# Reading a nanobody interface on a DUF4160 protein

The target is a bacterial DUF4160 domain-containing protein. The nanobody's site on it combines a helical face, neighbouring strand residues and a loop residue.

Target sequence: MLLLPSIKVGAWRLVVIPGDHEPRHVHARYGSAEANEVVAEIAADGTVKIRRANRALSRAQVRRALELVAEYSAGLMQLWETYC

Starting nanobody: QVQLVESGGGSVQAGGSLRLSCVASGDTGLIVSAGWFRQAPGKEREGVAALYTISGSTYYADSVKGRFTVSLDNAKNTVYLQMNSLKPEDTALYYCAAKIVVPGSSGYEEVRDYWGQGTQVTVSA

Computed backbone of the complex, before any changes:
């Protein structure tokens, strides 16, 4: 089974899905369940904003996902350019 | 709206020290990362030092390692650059930059990039 392009940070995986369409976005997934995710957009000006979040995630988890996507945005943008 | 304002620049003789400050004011939240860039006349802007608050990591350009220290005072929303053992080649306009959590639309926060206008540092031989 092929692993998706991603950056792992603790219990989070920041995932880029190959072939995905603009606007540029990443899936921040908590633990092993793919449904436990936050979808965040990384705009051309560097702004990171949440597009949606699974209701099972606490407010603190959603905030953490935003912070992680922002901190690792340079690497995530590189994965996007490579696979999307 | 968030605004970054640098201060602490000035003229100093080689071997001296300066401490730059960068205050984030306005509708600010968590500083996710912050750093200092510099640009000398006729040269490209270069990264000098950065602090990443989630991981706790720091970055320093090779030319400043051991001489410069970046730090953050969360209570004051202030990023510092302590510059010791200054050299004439450190002469430049120094810019603060930060990624900051701010109120967004649709009930979610967002992270935006902010830049200061710069503060001049001049080091004479």
């Amino acid at each position: 089974m092929l692993l998706l392009p991603s950056i792992k940070v603790g219990a989070w995986r920041l995932v880029v899905i190959p072939g995905d369409h603009e606007p540029r976005h990443v899936h921040a997934r908590y633990g092993s369940a793919e449904a436990n995710e936050v979808v965040a957009e990384i705009a051309a000006d560097g702004t990171v904003k949440i597009r949606r979040a699974n209701r099972a995630l606490s407010r603190a988890q959603v905030r953490r996902a935003l912070e992680l996507v922002a901190e690792y945005s340079a690497g995530l943008m590189q994965l996007w350019e490579t696979y999307c | 709206q968030v605004q970054l304002v640098e201060s602490g620049g000035g003229s100093v003789q080689a071997g001296g020290s300066l401490r730059l400050s960068c205050v984030a004011s306005g509708d600010t939240g968590l500083i996710v990362s912050a750093g200092w860039f510099r640009q000398a006349p006729g040269k490209e802007r270069e990264g000098v030092a950065a602090l990443y608050t989630i991981s706790g990591s720091t970055y320093y350009a090779d030319s400043v390692k051991g001489r410069f220290t970046v730090s953050l005072d969360n209570a004051k929303n202030t990023v510092y650059l302590q510059m010791n053992s200054l050299k004439p080649e450190d002469t430049a306009l120094y810019y603060c930059a930060a990624k900051i959590v701010v109120p967004g639309s649709s009930g979610y926060e967002e992270v935006r990039d902010y830049w200061g206008q710069g503060t001049q540092v001049t080091v004479s031989a």

Every structure and binding outcome here comes from computation rather than measurement. Numbering is sequential along each chain, not by an antibody scheme. Each step makes replacements in the parent, the best nanobody so far.

## CDR2 on the helix, CDR3 beside the strands

Step 1. What do Ile54Leu in CDR2 and Val101Tyr in CDR3 do together?

Result: The pair is predicted to be very harmful. In the parent, Ile54 rests against target Glu67, Leu68 and Glu71, while Val101 grazes target Arg63 and Leu66. The variant cannot be placed reliably, and either the altered branching or the added ring could be responsible.

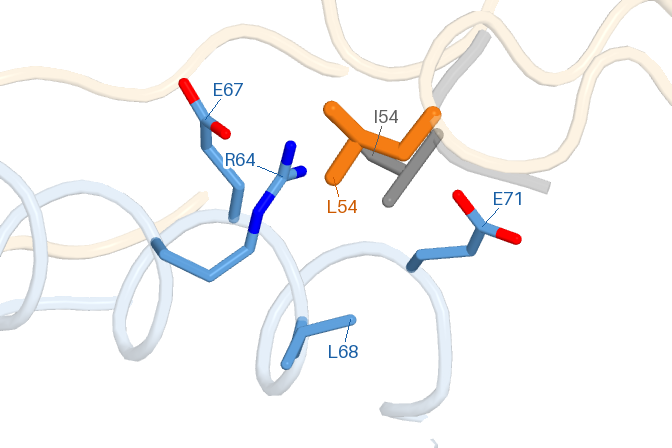
Ile54Leu overlaid on the parent's pose, with the old side chain gray, the new one orange, and target Arg64, Glu67, Leu68 and Glu71 blue. Only one of the repeated predictions is pictured each time, with dashes for its possible hydrogen bonds; some don't hold up in repeat predictions, and the text doesn't count them.

Step 2. How does Val111Ala in CDR3 fare?

Result: It is expected to hurt greatly, and no dependable pose emerges. Val111 makes a backbone-to-backbone hydrogen bond with target Val48 and nestles against target Leu66 and Ala70. Alanine could make the same bond, so lost nonpolar packing is the likelier cause.

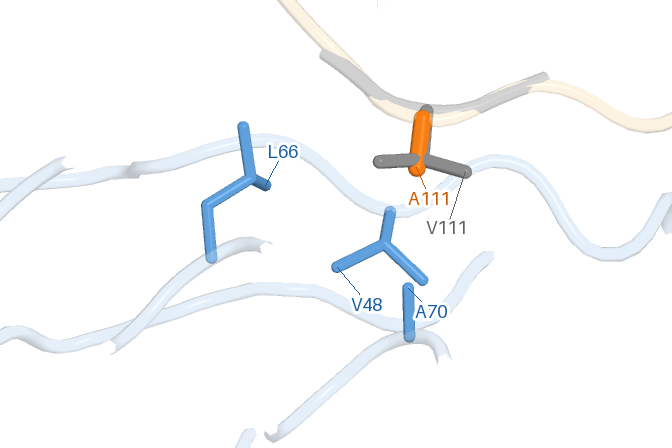
Val111Ala overlaid on the parent's pose, with target Val48, Leu66 and Ala70.

Step 3. What happens when Ser55Lys brings a positive charge to CDR2?

Result: The variant underperforms badly in silico. Ser55 hydrogen-bonds to target Glu71 through both backbone and side chain. Lysine gives up both bonds and lies against target Tyr72, while binder Ile54 loses its own backbone bond to that glutamate. Close hydrogen bonding seems to matter more here than opposite charge.

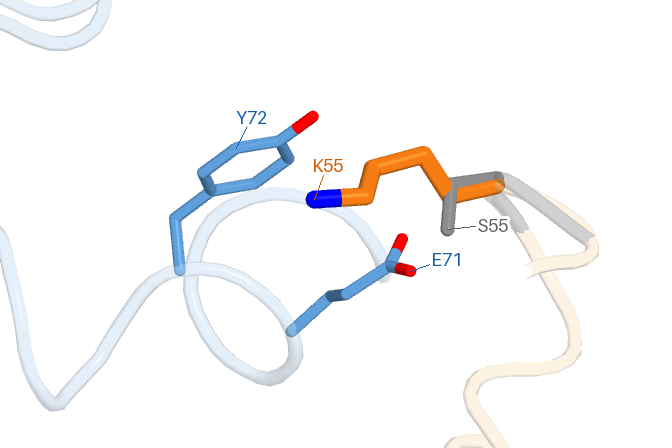
Ser55Lys beside target Glu71 and Tyr72.

Step 4. What is the effect of Tyr108Phe in CDR3?

Result: It is predicted to be harmless but no improvement, so tyrosine stays. Both rings sit against target Ile50, Ala53 and Val62, suggesting that the hydroxyl adds little on this hydrophobic patch.

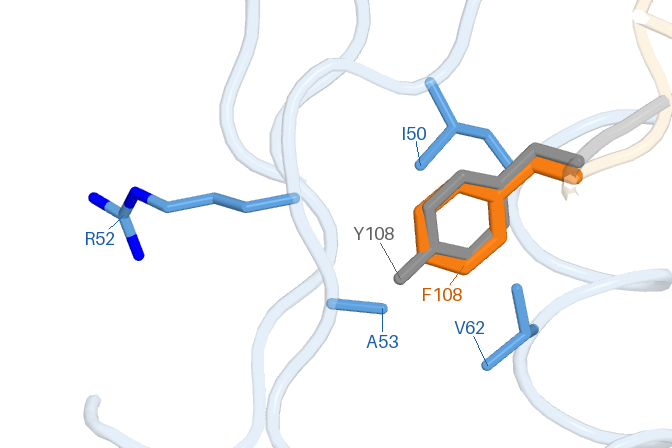
Tyr108Phe with target Ile50, Arg52, Ala53 and Val62.

Step 5. What follows from Glu109Leu in CDR3?

Result: This replacement is expected to hurt severely. Glu109 forms a salt bridge with target Arg63, which leucine cannot do. That loss may contribute, but the variant's placement is too uncertain to tell.

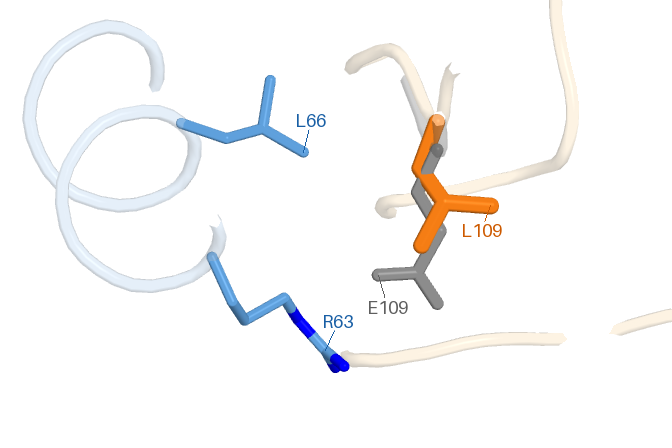
Glu109Leu overlaid on the parent's pose, with target Arg63 and Leu66.

Step 6. How does CDR2 respond to Ile54His?

Result: The variant outperforms the parent in silico and takes its place. His54 keeps the backbone bond to target Glu71 and the contact with target Leu68, but its other packing shifts from the target's two glutamates to its Val9 and Arg64. A flat, polar ring may suit this partly charged, partly oily surface.

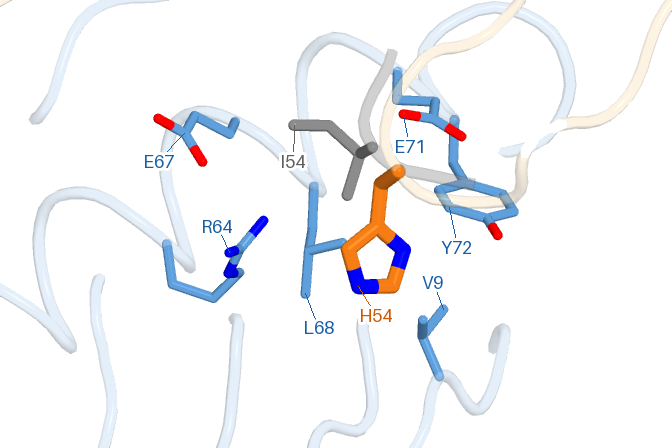
Ile54His among target Val9, Arg64, Glu67, Leu68 and Glu71.

## Along the helix, from target Arg63 to Glu71

Step 7. With His54 in place, what does Glu109Pro do in CDR3?

Result: It is predicted to be strongly harmful. The salt bridge to target Arg63 gives way to a nonpolar contact with target Leu66, and binder His54 gains a hydrogen bond to target Glu67. In this parent, those gains apparently fall short.

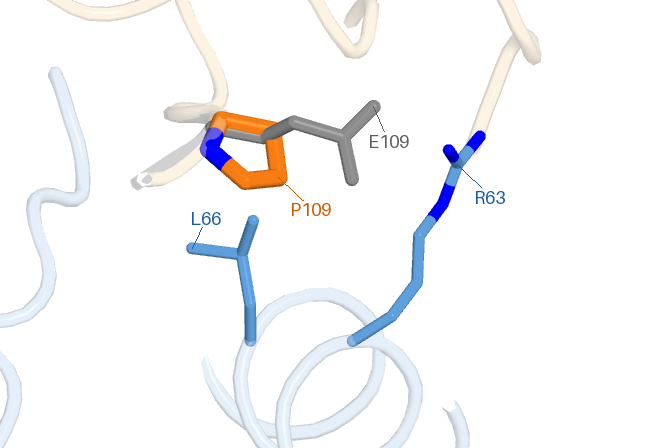
Glu109Pro beside target Arg63 and Leu66.

Step 8. What about Glu109Met with Val111Phe, both in CDR3?

Result: The pair underperforms heavily in silico, with no trustworthy pose. Methionine cannot form the salt bridge, and phenylalanine may be too large for valine's place against target Leu66 and Ala70. Their effects cannot be separated.

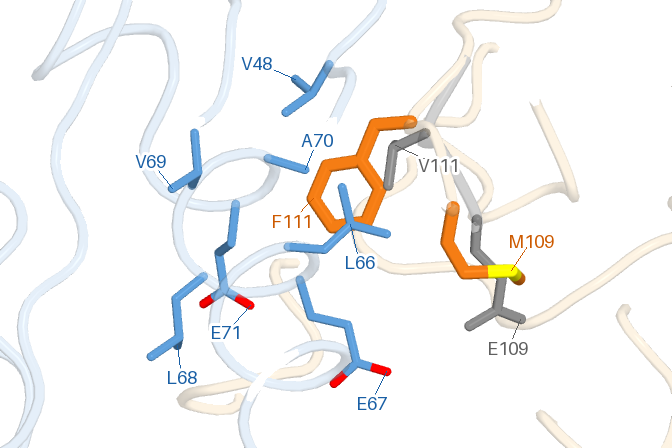
Val111Phe and Glu109Met overlaid on the parent's pose, with target Val48 and Leu66 through Glu71.

Step 9. How do Ser55Leu in CDR2 and Tyr108Asn in CDR3 fare?

Result: Together they are expected to hurt a great deal. One removes the hydroxyl that bonds to target Glu71, and the other removes the ring covering target Ile50, Ala53 and Val62. Either could explain why the nanobody finds no settled position.

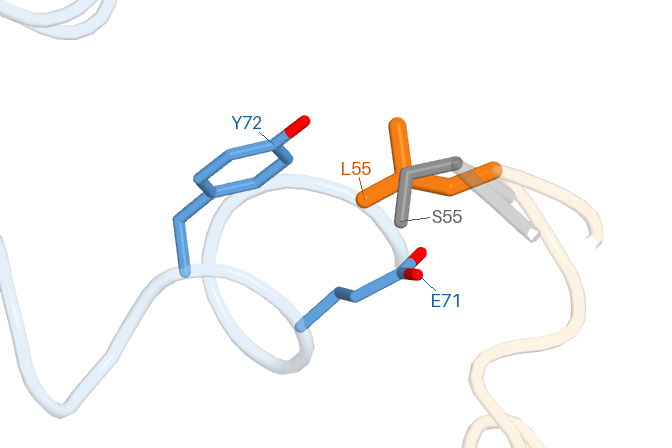
Ser55Leu with target Glu71 and Tyr72.

Step 10. What does His54Leu do to CDR2?

Result: It is predicted to be very harmful and yields no reliable pose. Leucine replaces the ring that meets target Val9, Arg64 and Leu68. Since the similarly oily isoleucine does support a pose, shape probably matters at this position.

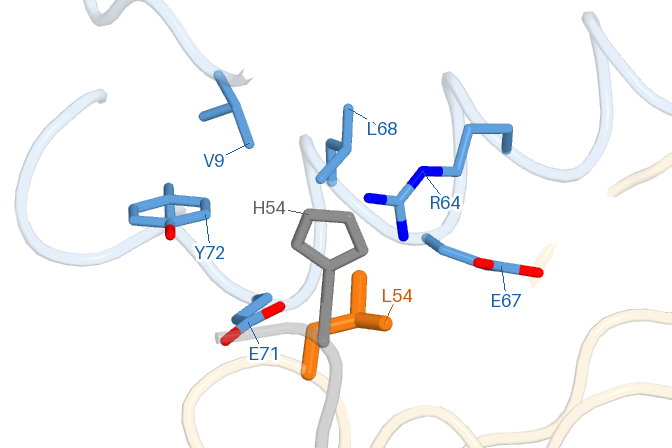
His54Leu among target Val9, Arg64, Glu67, Leu68 and Glu71.

Step 11. What if His54Ile in CDR2 comes with Lys99Arg in CDR3?

Result: The variant underperforms by a wide margin in silico. Ile54 resumes its earlier contacts. Arg99 hydrogen-bonds to target Ser73 and the backbones of target Gly46 and Ala70, all of which lysine only brushes, while binder Tyr108 loses touch with target Ala53. Undoing step 6 probably explains part of the drop, but arginine's share is unknown.

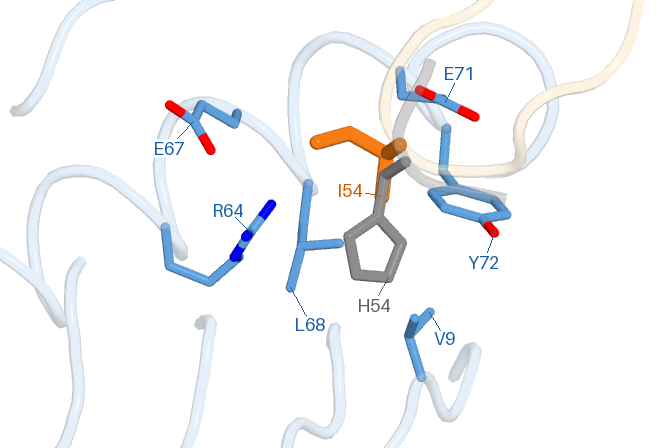
His54Ile among target Val9, Arg64, Glu67, Leu68 and Glu71.

## The loop and strand edge, and the helix alongside

Step 12. What comes of Asp113Leu, late in CDR3?

Result: It is predicted to be harmless, without a clear gain, and is not kept. Asp113 skims target Asp45 and Gly46, and leucine skims only the former, which fits a peripheral position. Binder Lys99 gains a hydrogen bond to target Ser73, while binder Arg112 loses contact with target Thr47.

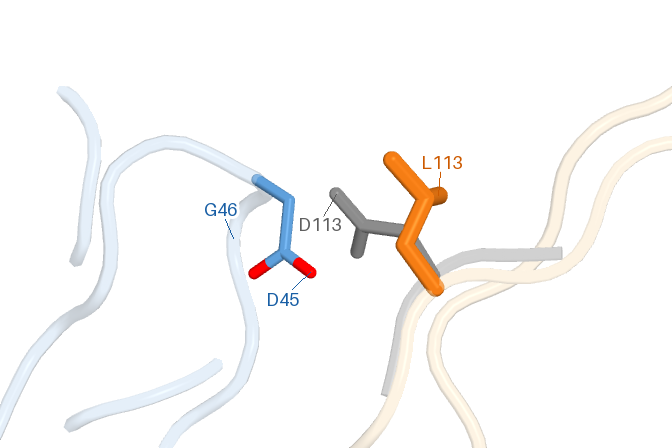
Asp113Leu near target Asp45 and Gly46.

Step 13. How does Ser55Lys behave next to His54 in CDR2?

Result: It is again expected to hurt greatly, this time leaving no credible pose. As in step 3, losing serine's hydrogen bonds to target Glu71 is the likely reason.

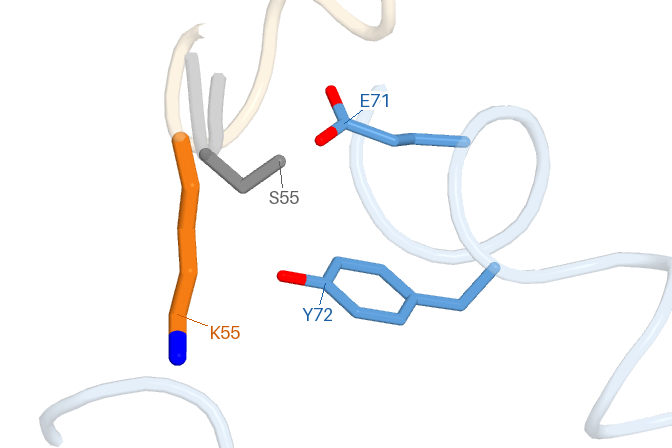
Ser55Lys overlaid on the parent's pose, with target Glu71 and Tyr72.

Step 14. What happens when CDR3 carries both Val101Leu and Asp113Leu?

Result: The pair underperforms in silico. Val101 hardly reaches target Glu67, whereas Leu101 presses against target Arg63 and Leu66. Leu113 behaves as in step 12, where it is neutral, so suspicion falls on Leu101, whose bulk may crowd the helix.

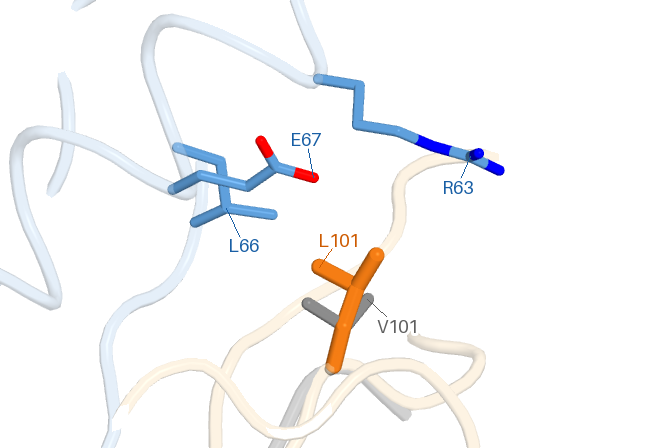
Val101Leu with target Arg63, Leu66 and Glu67.

Step 15. What do Leu30Tyr in CDR1 and Glu110Asp in CDR3 bring?

Result: They are predicted to be highly harmful together. Binder position 30 still touches target Glu67, and position 110 still touches target Lys49. The contacts do not explain the drop, and neither replacement is tested alone.

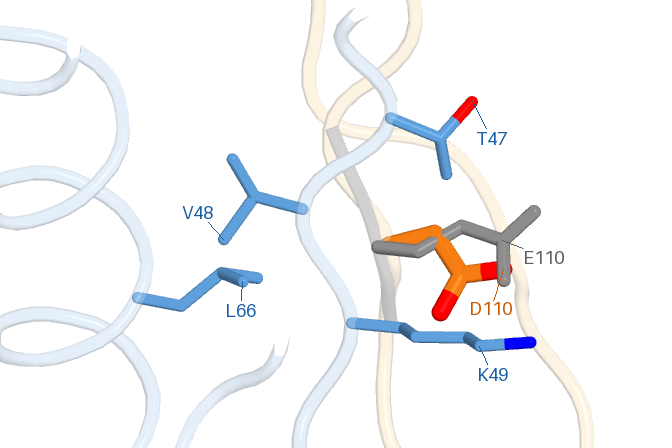
Glu110Asp with target Thr47, Val48, Lys49 and Leu66.

Step 16. What does CDR3 make of Glu109Pro combined with Asp113Leu?

Result: The pair is expected to help, and both replacements are kept. Pro109 trades the salt bridge with target Arg63 for packing against target Leu66, while Leu113 stays at the fringe near target Asp45. Binder His54 gains a hydrogen bond to target Glu67, as in step 7. Binder Thr53 adds a backbone bond to target Glu71, which neither replacement produces alone.

Separately, the proline is very harmful in silico and the leucine neutral, so the benefit belongs to the combination. Perhaps together they reshape CDR3 in a way that seats CDR2 better.

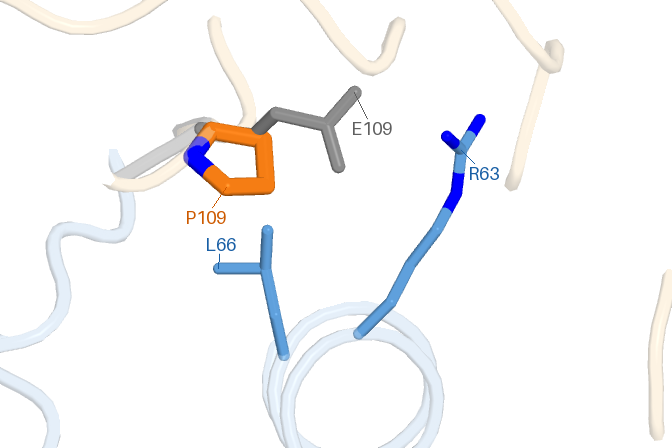
Glu109Pro with target Arg63 and Leu66.

## The whole interface

The best design comes from step 16 and carries Ile54His, Glu109Pro and Asp113Leu. It far outperforms the starting nanobody in silico, and its interface is predicted with confidence.

Final nanobody: QVQLVESGGGSVQAGGSLRLSCVASGDTGLIVSAGWFRQAPGKEREGVAALYTHSGSTYYADSVKGRFTVSLDNAKNTVYLQMNSLKPEDTALYYCAAKIVVPGSSGYPEVRLYWGQGTQVTVSA

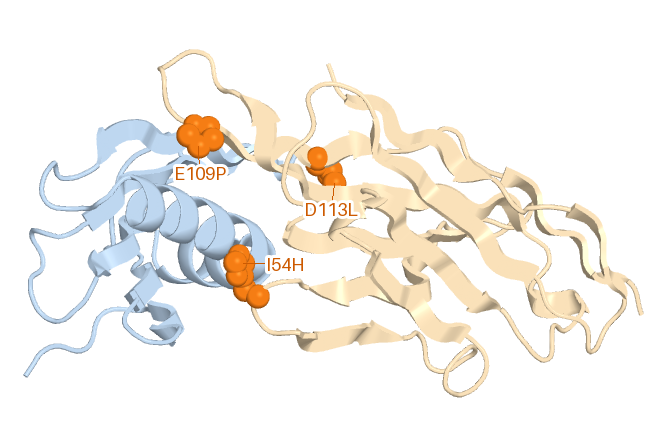
The final complex, with the target pale blue, the binder pale orange and the side chains that differ from the start as orange spheres.

Around target Glu71, the predictions favor hydrogen bonds from the binder's backbone at positions 53 to 55, with a small hydroxyl-bearing serine at 55 and histidine at 54. In CDR3 they favor an aromatic ring at 108, over target Ile50, Ala53 and Val62, and a compact valine at 111, against target Leu66 and Ala70. Binder position 109 does best as proline when paired with Leu113; with Asp113, the salt-bridging glutamate beats every alternative tried.

The predictions argue against leucine at binder position 54, lysine at 55, alanine at 111 and probably extra bulk at 101. They also show that added contacts need not improve a design, and that a replacement's value can depend on the rest of its loop.